The target was an HK97 gp10 family phage protein from Paenibacillus sp. 1011MAR3C5, and the sequence used may represent one domain of it. The site combined an exposed β-strand with neighboring helices, offering backbone, hydrophobic and charged groups to a partner.

Target sequence: MTQSFQITYDDSAVENFLNSMLGSTLTAAESEIGRSMEKLHKQAKQLAPVNGDQPLLESWIDIKSEGSNIVGEVYFAAIRSEDAQDEKSAIYLHEVGGDPNTTQHLKFLERPFQENYQDFVNNLAKEIGKEWR

The starting design was a 72-residue minibinder that the model could not place confidently on the target.

Starting sequence: EEEKKKKAYIVVSFTVDPFREEDEDGEVLKIWIRARRSLKMYTDDDEEEEEEVEEEDEVEIVIFRAPREAEQ

All structures and effects described here were predicted by a structural model and remain unverified by experiment. Each mutant was built on the running best and replaced it only if predicted to be better.

## Mutant 1: A8E+D57K

Ala8 lay in the binder's first strand and Asp57 in its third; without a reliable pose, neither had assignable contacts. Compared with the starting design, A8E+D57K was predicted to be better, and it became the running best. Glu8 hydrogen-bonded to target Ser89 and rested against Ile91, while Lys57 hydrogen-bonded to target Gln114 and lay against Tyr117. The longer side chains may have helped anchor the binder, although their contributions could not be separated.

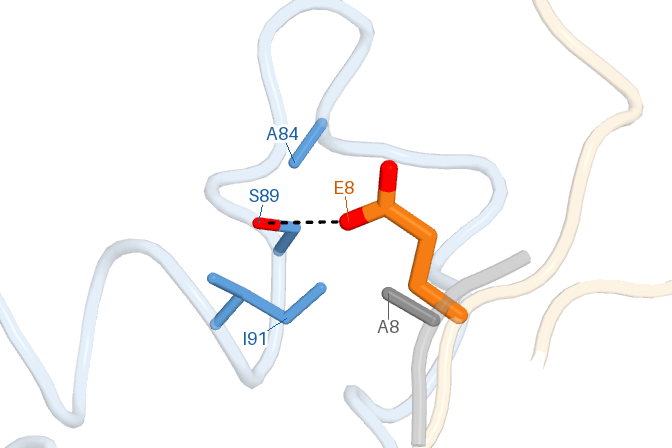
A8E is shown near target Ala84, Ser89 and Ile91, with the old side chain gray, the new one orange and target residues blue. The close-ups each come from a single predicted structure, whose polar contacts are dashed; a bond that most other predictions lack is treated as absent in the text.

## Mutant 2: K40Y

Lys40, in the binder's second strand, formed a salt bridge with target Glu73 and a hydrogen bond with Tyr75. In simulations, K40Y was predicted to bind less favorably than the running best. The complex no longer had a dependable pose, perhaps because a neutral ring could not replace the charge pairing.

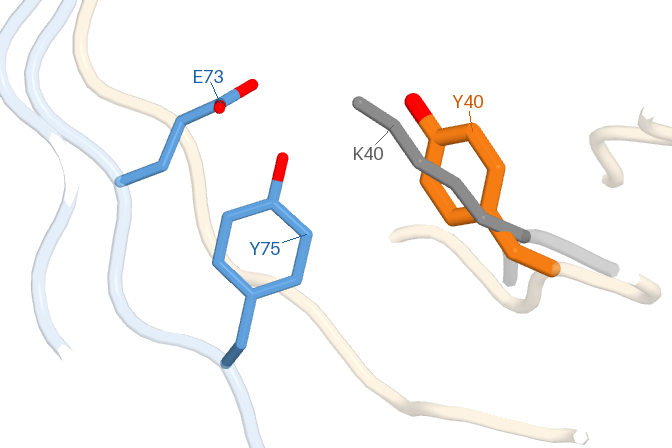
K40Y is shown with target Glu73 and Tyr75.

## Mutant 3: E27D

The binder's loop residue Glu27 touched target Leu18 and lay near the like charge of target Glu15. When E27D was introduced, predicted binding was essentially unchanged. The shorter Asp27 made no lasting contact, suggesting that the original contact mattered little or was offset by repulsion.

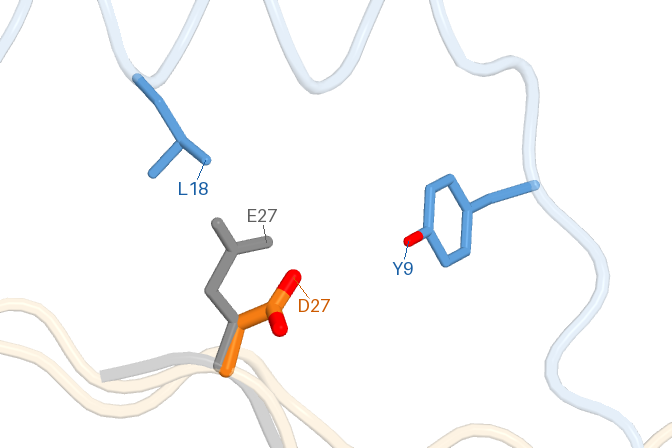
E27D is shown with target Tyr9 and Leu18.

## Mutant 4: D45E

Asp45, in the binder's second strand, had no persistent contact with the target. D45E was predicted to be better than the running best and was carried forward. Glu45 also stayed clear of the target. Elsewhere, binder Pro18 exchanged target Leu22 for Thr25, and binder Phe64 left target Leu18, but these movements did not explain the gain.

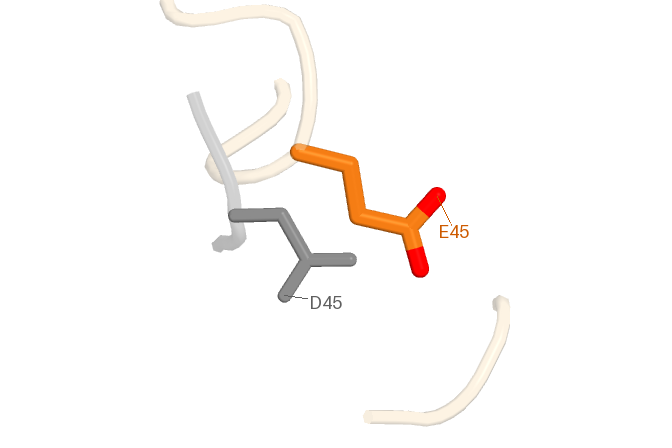
D45E is shown with no target residue close enough to draw.

## Mutant 5: R20N+E55T

Arg20, in the binder's first strand, formed a salt bridge with target Glu15, hydrogen-bonded to Asn19 and touched Leu18. Glu55, in the third strand, hydrogen-bonded to target Gln114 near the like-charged Glu110. The modelled R20N+E55T mutant bound far less favorably than the running best. It could not be placed with confidence. Losing the positive charge was a plausible cause, but either change could have been responsible.

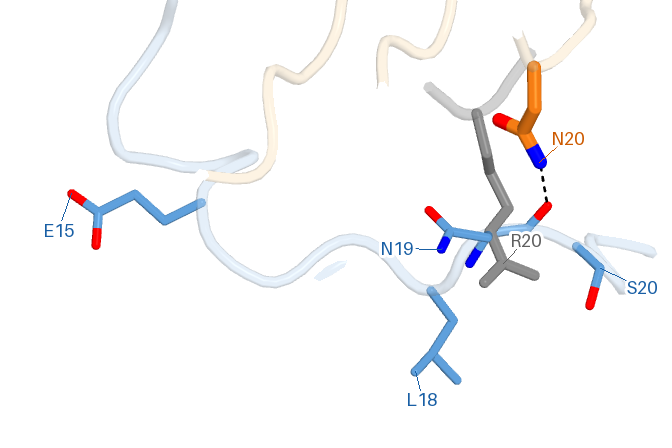
R20N is shown with target Glu15, Leu18, Asn19 and Ser20.

## Mutant 6: R20K

Here binder Arg20, the partner of target Glu15, Leu18 and Asn19, was changed alone. With R20K in place, predicted binding stayed about the same. Lys20 only grazed target Glu15 and Leu18, so a positive charge in this region seemed to matter more than arginine's exact bonds.

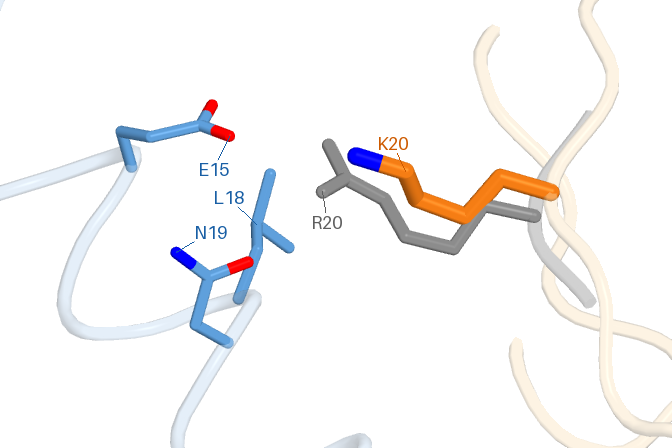
R20K is shown with target Glu15, Leu18 and Asn19.

## Mutant 7: K40N

Binder Lys40, which paired with target Glu73 and Tyr75, was replaced by a short amide. K40N was predicted to be far worse than the running best. Asn40 lost those bonds and merely brushed target Ile91, while binder Arg37 came near the like charge of target Lys107. Together with K40Y, this suggested that the position needed lysine's charge and reach.

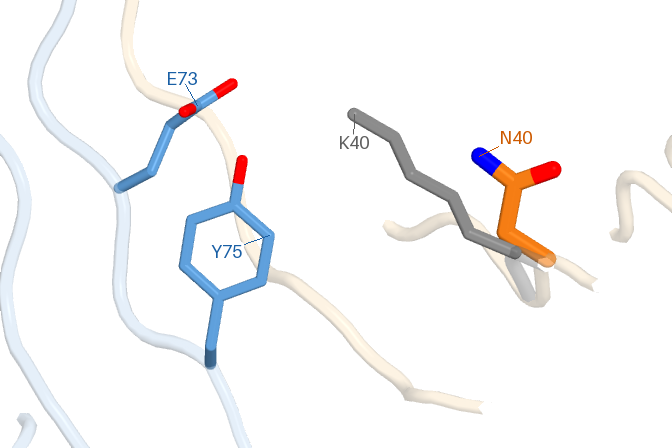
K40N is shown with target Glu73 and Tyr75.

## Mutant 8: L29V

Leu29, in the binder's second strand, lay against target Trp132. In simulations, L29V was predicted to bind about as favorably as the running best. Val29 made no stable contact, and the pose shifted. Binder Ile10 and Val12 lost some packing, while binder Phe14 reached target Phe113 and binder Asp17 hydrogen-bonded to target Asn69. Gains and losses may have cancelled.

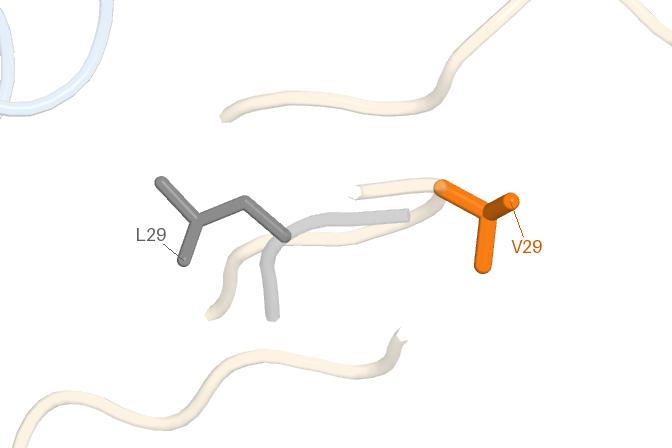
L29V is shown with the old binder laid onto the new pose and no target residue close enough to draw.

## Mutant 9: E27F

Binder Glu27 still rested against target Leu18 in the running best. Introducing E27F greatly weakened predicted binding. Phe27 kept that contact, while binder Pro18 gained target Leu22 and binder Ile10 lost target Phe108. These differences hardly explained so large a decline, although the tolerance of aspartate suggested that the loop preferred an acidic residue to a bulky hydrophobic one.

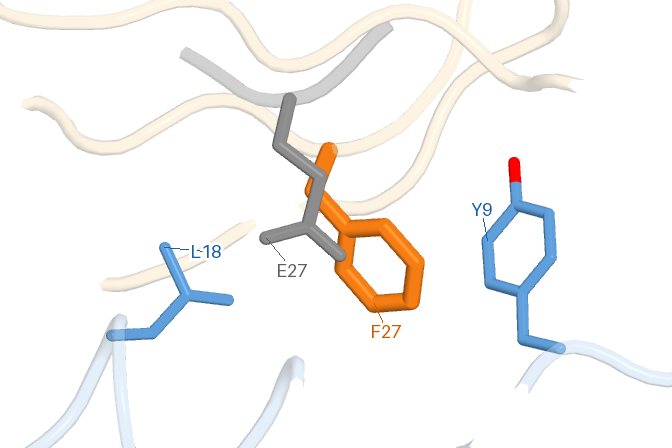
E27F is shown with target Tyr9 and Leu18.

## Mutant 10: E8R+E55F

Binder Glu8 touched target Ile91, and binder Glu55 hydrogen-bonded to target Gln114. The prediction for E8R+E55F was far worse than for the running best. No reliable pose emerged. The charge reversal at position 8 or the loss of hydrogen bonding at position 55 could have been the cause.

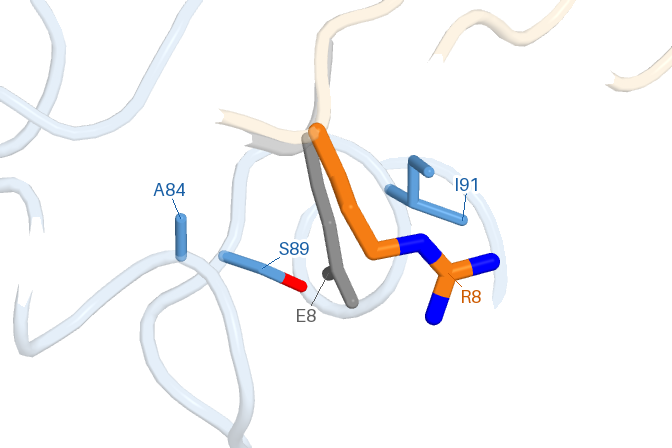
E8R is shown with target Ala84, Ser89 and Ile91.

## Mutant 11: R20D

This change reversed the charge of binder Arg20, the salt-bridge partner of target Glu15. The R20D mutant was computed to bind far less favorably than the running best. Its placement became uncertain, probably because aspartate would repel the glutamate. This fitted the earlier pattern, in which lysine was tolerated and the asparagine-containing mutant was not.

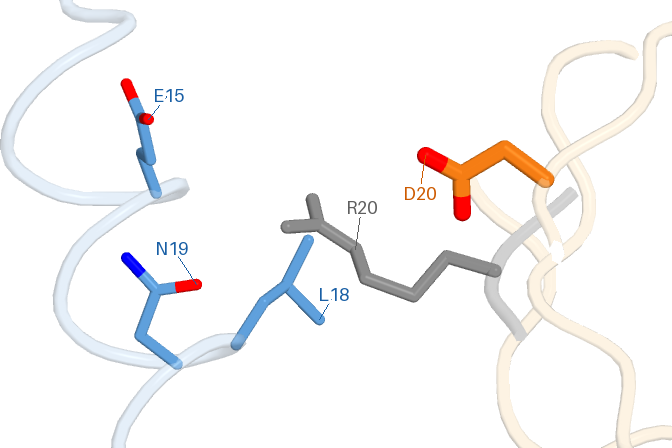
R20D is shown with target Glu15, Leu18 and Asn19.

## Mutant 12: T15E

Thr15, in the binder's first strand, lay against target Val71. When T15E was introduced, predicted binding improved, giving a new running best. The binder's Glu15 kept that contact and also touched and hydrogen-bonded to target Asn69. Binder Pro18 gained target Ser68, while binder Glu27 left target Leu18. The longer side chain probably helped by reaching a polar partner farther along the target strand.

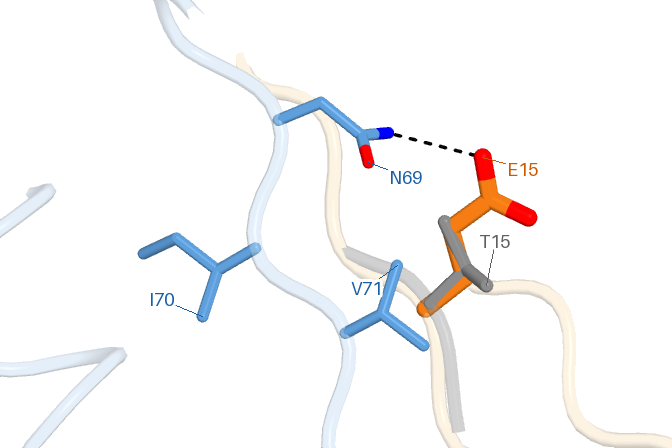
T15E is shown with target Asn69, Ile70 and Val71.

## Mutant 13: V11I+P18V

In the binder's first strand, Val11 touched target Glu73 and Tyr75, and Pro18 touched target Leu22, Leu26 and Ser68. V11I+P18V was predicted to be far worse than the running best. Ile11 kept the same neighbors, and Val18 added contact with target Thr25 and backbone hydrogen bonding with Ser68. However, binder Lys40 lost its bonds to target Glu73 and Tyr75, possibly because the larger isoleucine crowded their shared partners.

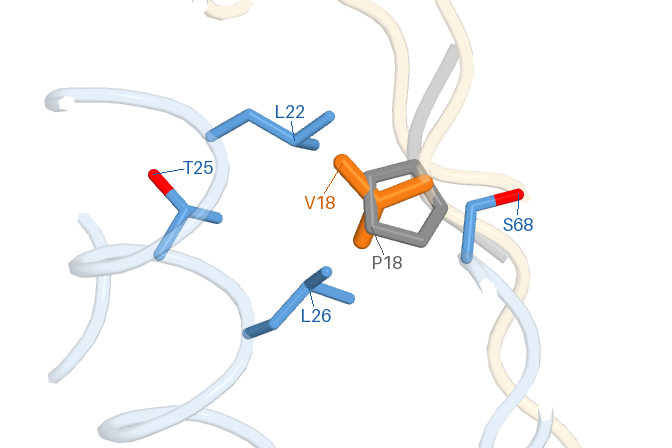
P18V is shown with target Leu22, Thr25, Leu26 and Ser68.

## Mutant 14: K5E+M41Y

Neither Lys5, in a binder loop, nor Met41, in the second strand, touched the target consistently. In simulations, K5E+M41Y was predicted to bind about as favorably as the running best. Glu5 remained free, and Tyr41 reached target Ile91. That contact was apparently too modest to matter, unless K5E offset it.

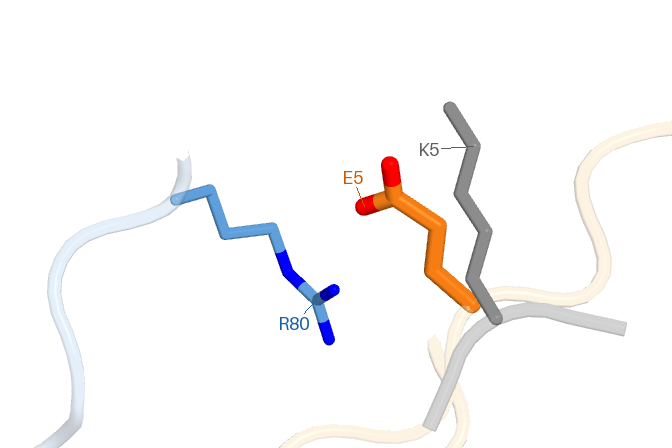
K5E is shown with target Arg80.

## Mutant 15: V12Y+F64L

Val12, in the binder's first strand, paired its backbone with target Val74 and nestled among Leu40, Leu109 and Phe113. Phe64, in the third strand, touched target Trp132. Introducing V12Y+F64L sharply weakened predicted binding. Leu64 still touched the tryptophan. Tyr12 kept the backbone pairing and hydrogen-bonded to target Glu110 but lost Leu40, and binder Ile10 lost target Ile91. Tyrosine may have been too large for the pocket, although F64L could also have contributed.

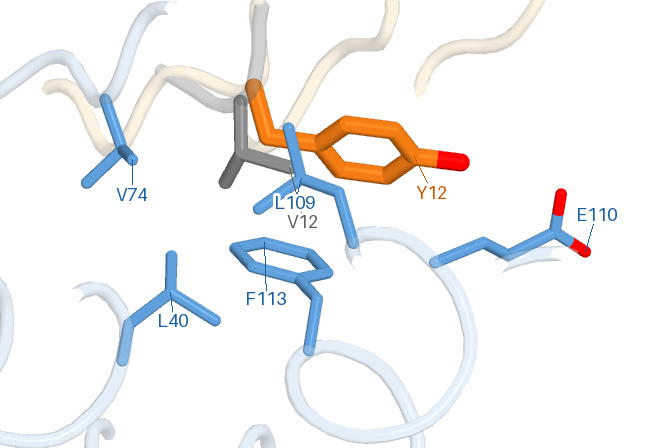
V12Y is shown with target Leu40, Val74, Leu109, Glu110 and Phe113.

## Mutant 16: L39V+E55Y

Leu39, in the binder's second strand, touched target Ile91. Binder Glu55 touched target Phe113 and hydrogen-bonded to Gln114, close to Glu110. L39V+E55Y was predicted to be roughly equivalent to the running best. Val39 kept its contact, and Tyr55 retained the packing and hydrogen bond without the like charge, although binder Glu8 lost its bond to target Ser89. Position 55 thus appeared able to accept a ring, at least one that could still bond to the glutamine.

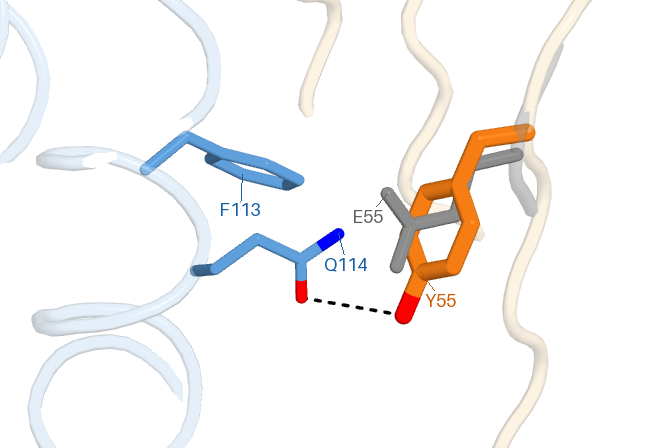
E55Y is shown with target Phe113 and Gln114.

## Mutant 17: P18V

Binder Pro18, lying against target Leu22, Leu26 and Ser68, was now changed alone. The P18V mutant was predicted to bind less favorably than the running best. Val18 again added target Thr25 and backbone bonding with Ser68, but binder Ile10 lost target Ala90, and binder Glu27 approached target Glu15. Proline's rigidity may have been worth more than the added contacts. The milder decline suggested that V11I had also contributed in mutant 13.

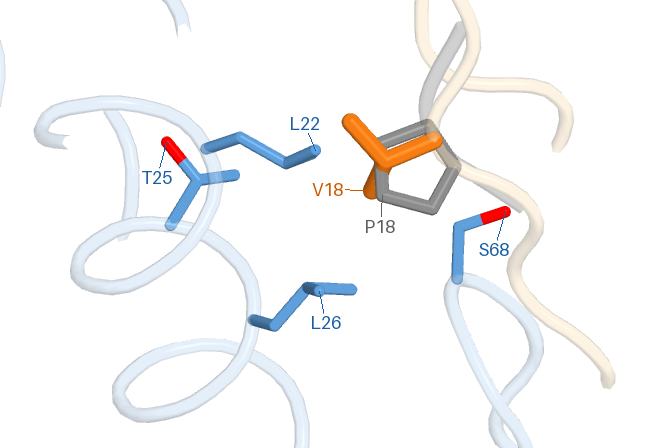
P18V is shown with target Leu22, Thr25, Leu26 and Ser68.

## Mutant 18: R37G+M41Y

In the binder's second strand, Arg37 formed salt bridges with target Glu95 and Glu110 and touched Phe113, while Met41 had no regular partner. When R37G+M41Y was introduced, predicted binding improved, and the mutant became the running best. The pose shifted, leaving Gly37 only skimming target Phe113 and Tyr117. Tyr41 now lay against target Ile91, His94 and Glu95, hydrogen-bonding to the histidine and glutamate. Because M41Y had brought no gain alongside K5E, removing the arginine may have let the tyrosine settle against this helix.

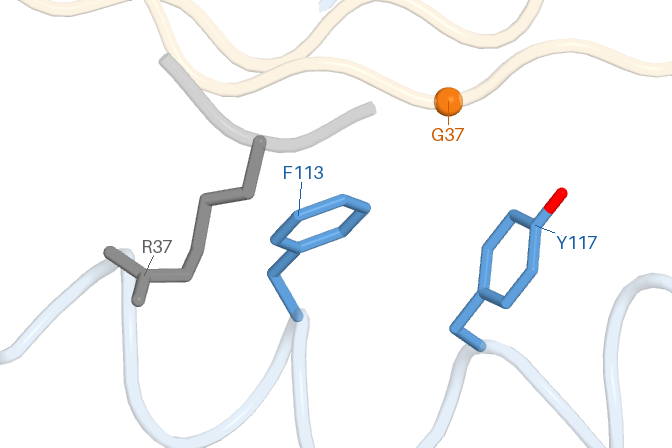
R37G is shown with target Phe113 and Tyr117, with the old binder laid onto the new pose.

## Mutant 19: I10V+D44I

Ile10, in the binder's first strand, paired its backbone with target Phe76 and touched that residue, Ala90, Ile91, His94, Phe108 and Leu109. Asp44, in the second strand, had no sustained contact. I10V+D44I was predicted to be better than the running best and was kept. Val10 preserved the backbone pairing but no longer pressed against the phenylalanines, and Ile44 stayed off the target. Binder Lys40 regained its salt bridge with target Glu73, though binder Glu54 neared target Glu95. Valine may have fitted more easily, or isoleucine may have favored the strand conformation.

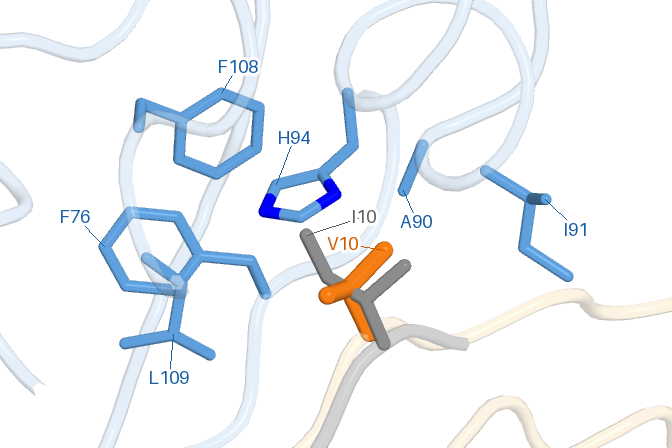
I10V is shown with target Phe76, Ala90, Ile91, His94, Phe108 and Leu109.

## The resulting design

Mutant 19 was the best overall, carrying A8E+I10V+T15E+R37G+M41Y+D44I+D45E+D57K. It was predicted to be far better than the start and had a confidently modelled interface.

Final sequence: EEEKKKKEYVVVSFEVDPFREEDEDGEVLKIWIRARGSLKYYTIEDEEEEEEVEEEKEVEIVIFRAPREAEQ

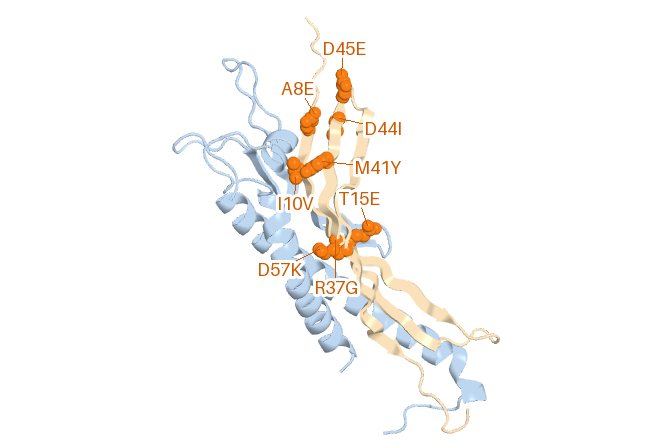
The whole final complex is shown with the target pale blue, the binder pale orange and the side chains that differ from the start as orange spheres.

## What the predictions favored

The predictions favored a binder that extended the target's sheet, with the backbones of binder Val10, Val12, Phe14 and Val16 paired to target Phe76, Val74, Gly72 and Ile70. Compact hydrophobic side chains suited positions 10 and 12, while Phe14 filled a broader pocket including target Met37, Tyr117 and Phe120. Binder Val59, Ile61, Ile63 and Phe64 covered the target helix from Val121 to Trp132 with nonpolar groups.

Around this core, the model preferred a positive charge at binder position 20 near target Glu15, lysine at 40 near target Glu73, glutamate at 15 near target Asn69, and proline at 18. Glu8 with Lys57, and Gly37 with Tyr41, were supported only as pairs.

The changes to avoid were an acid at position 20, neutral replacements at 40, phenylalanine at 27 and, less certainly, larger side chains at 11 and 12. Added contacts alone did not ensure a better prediction.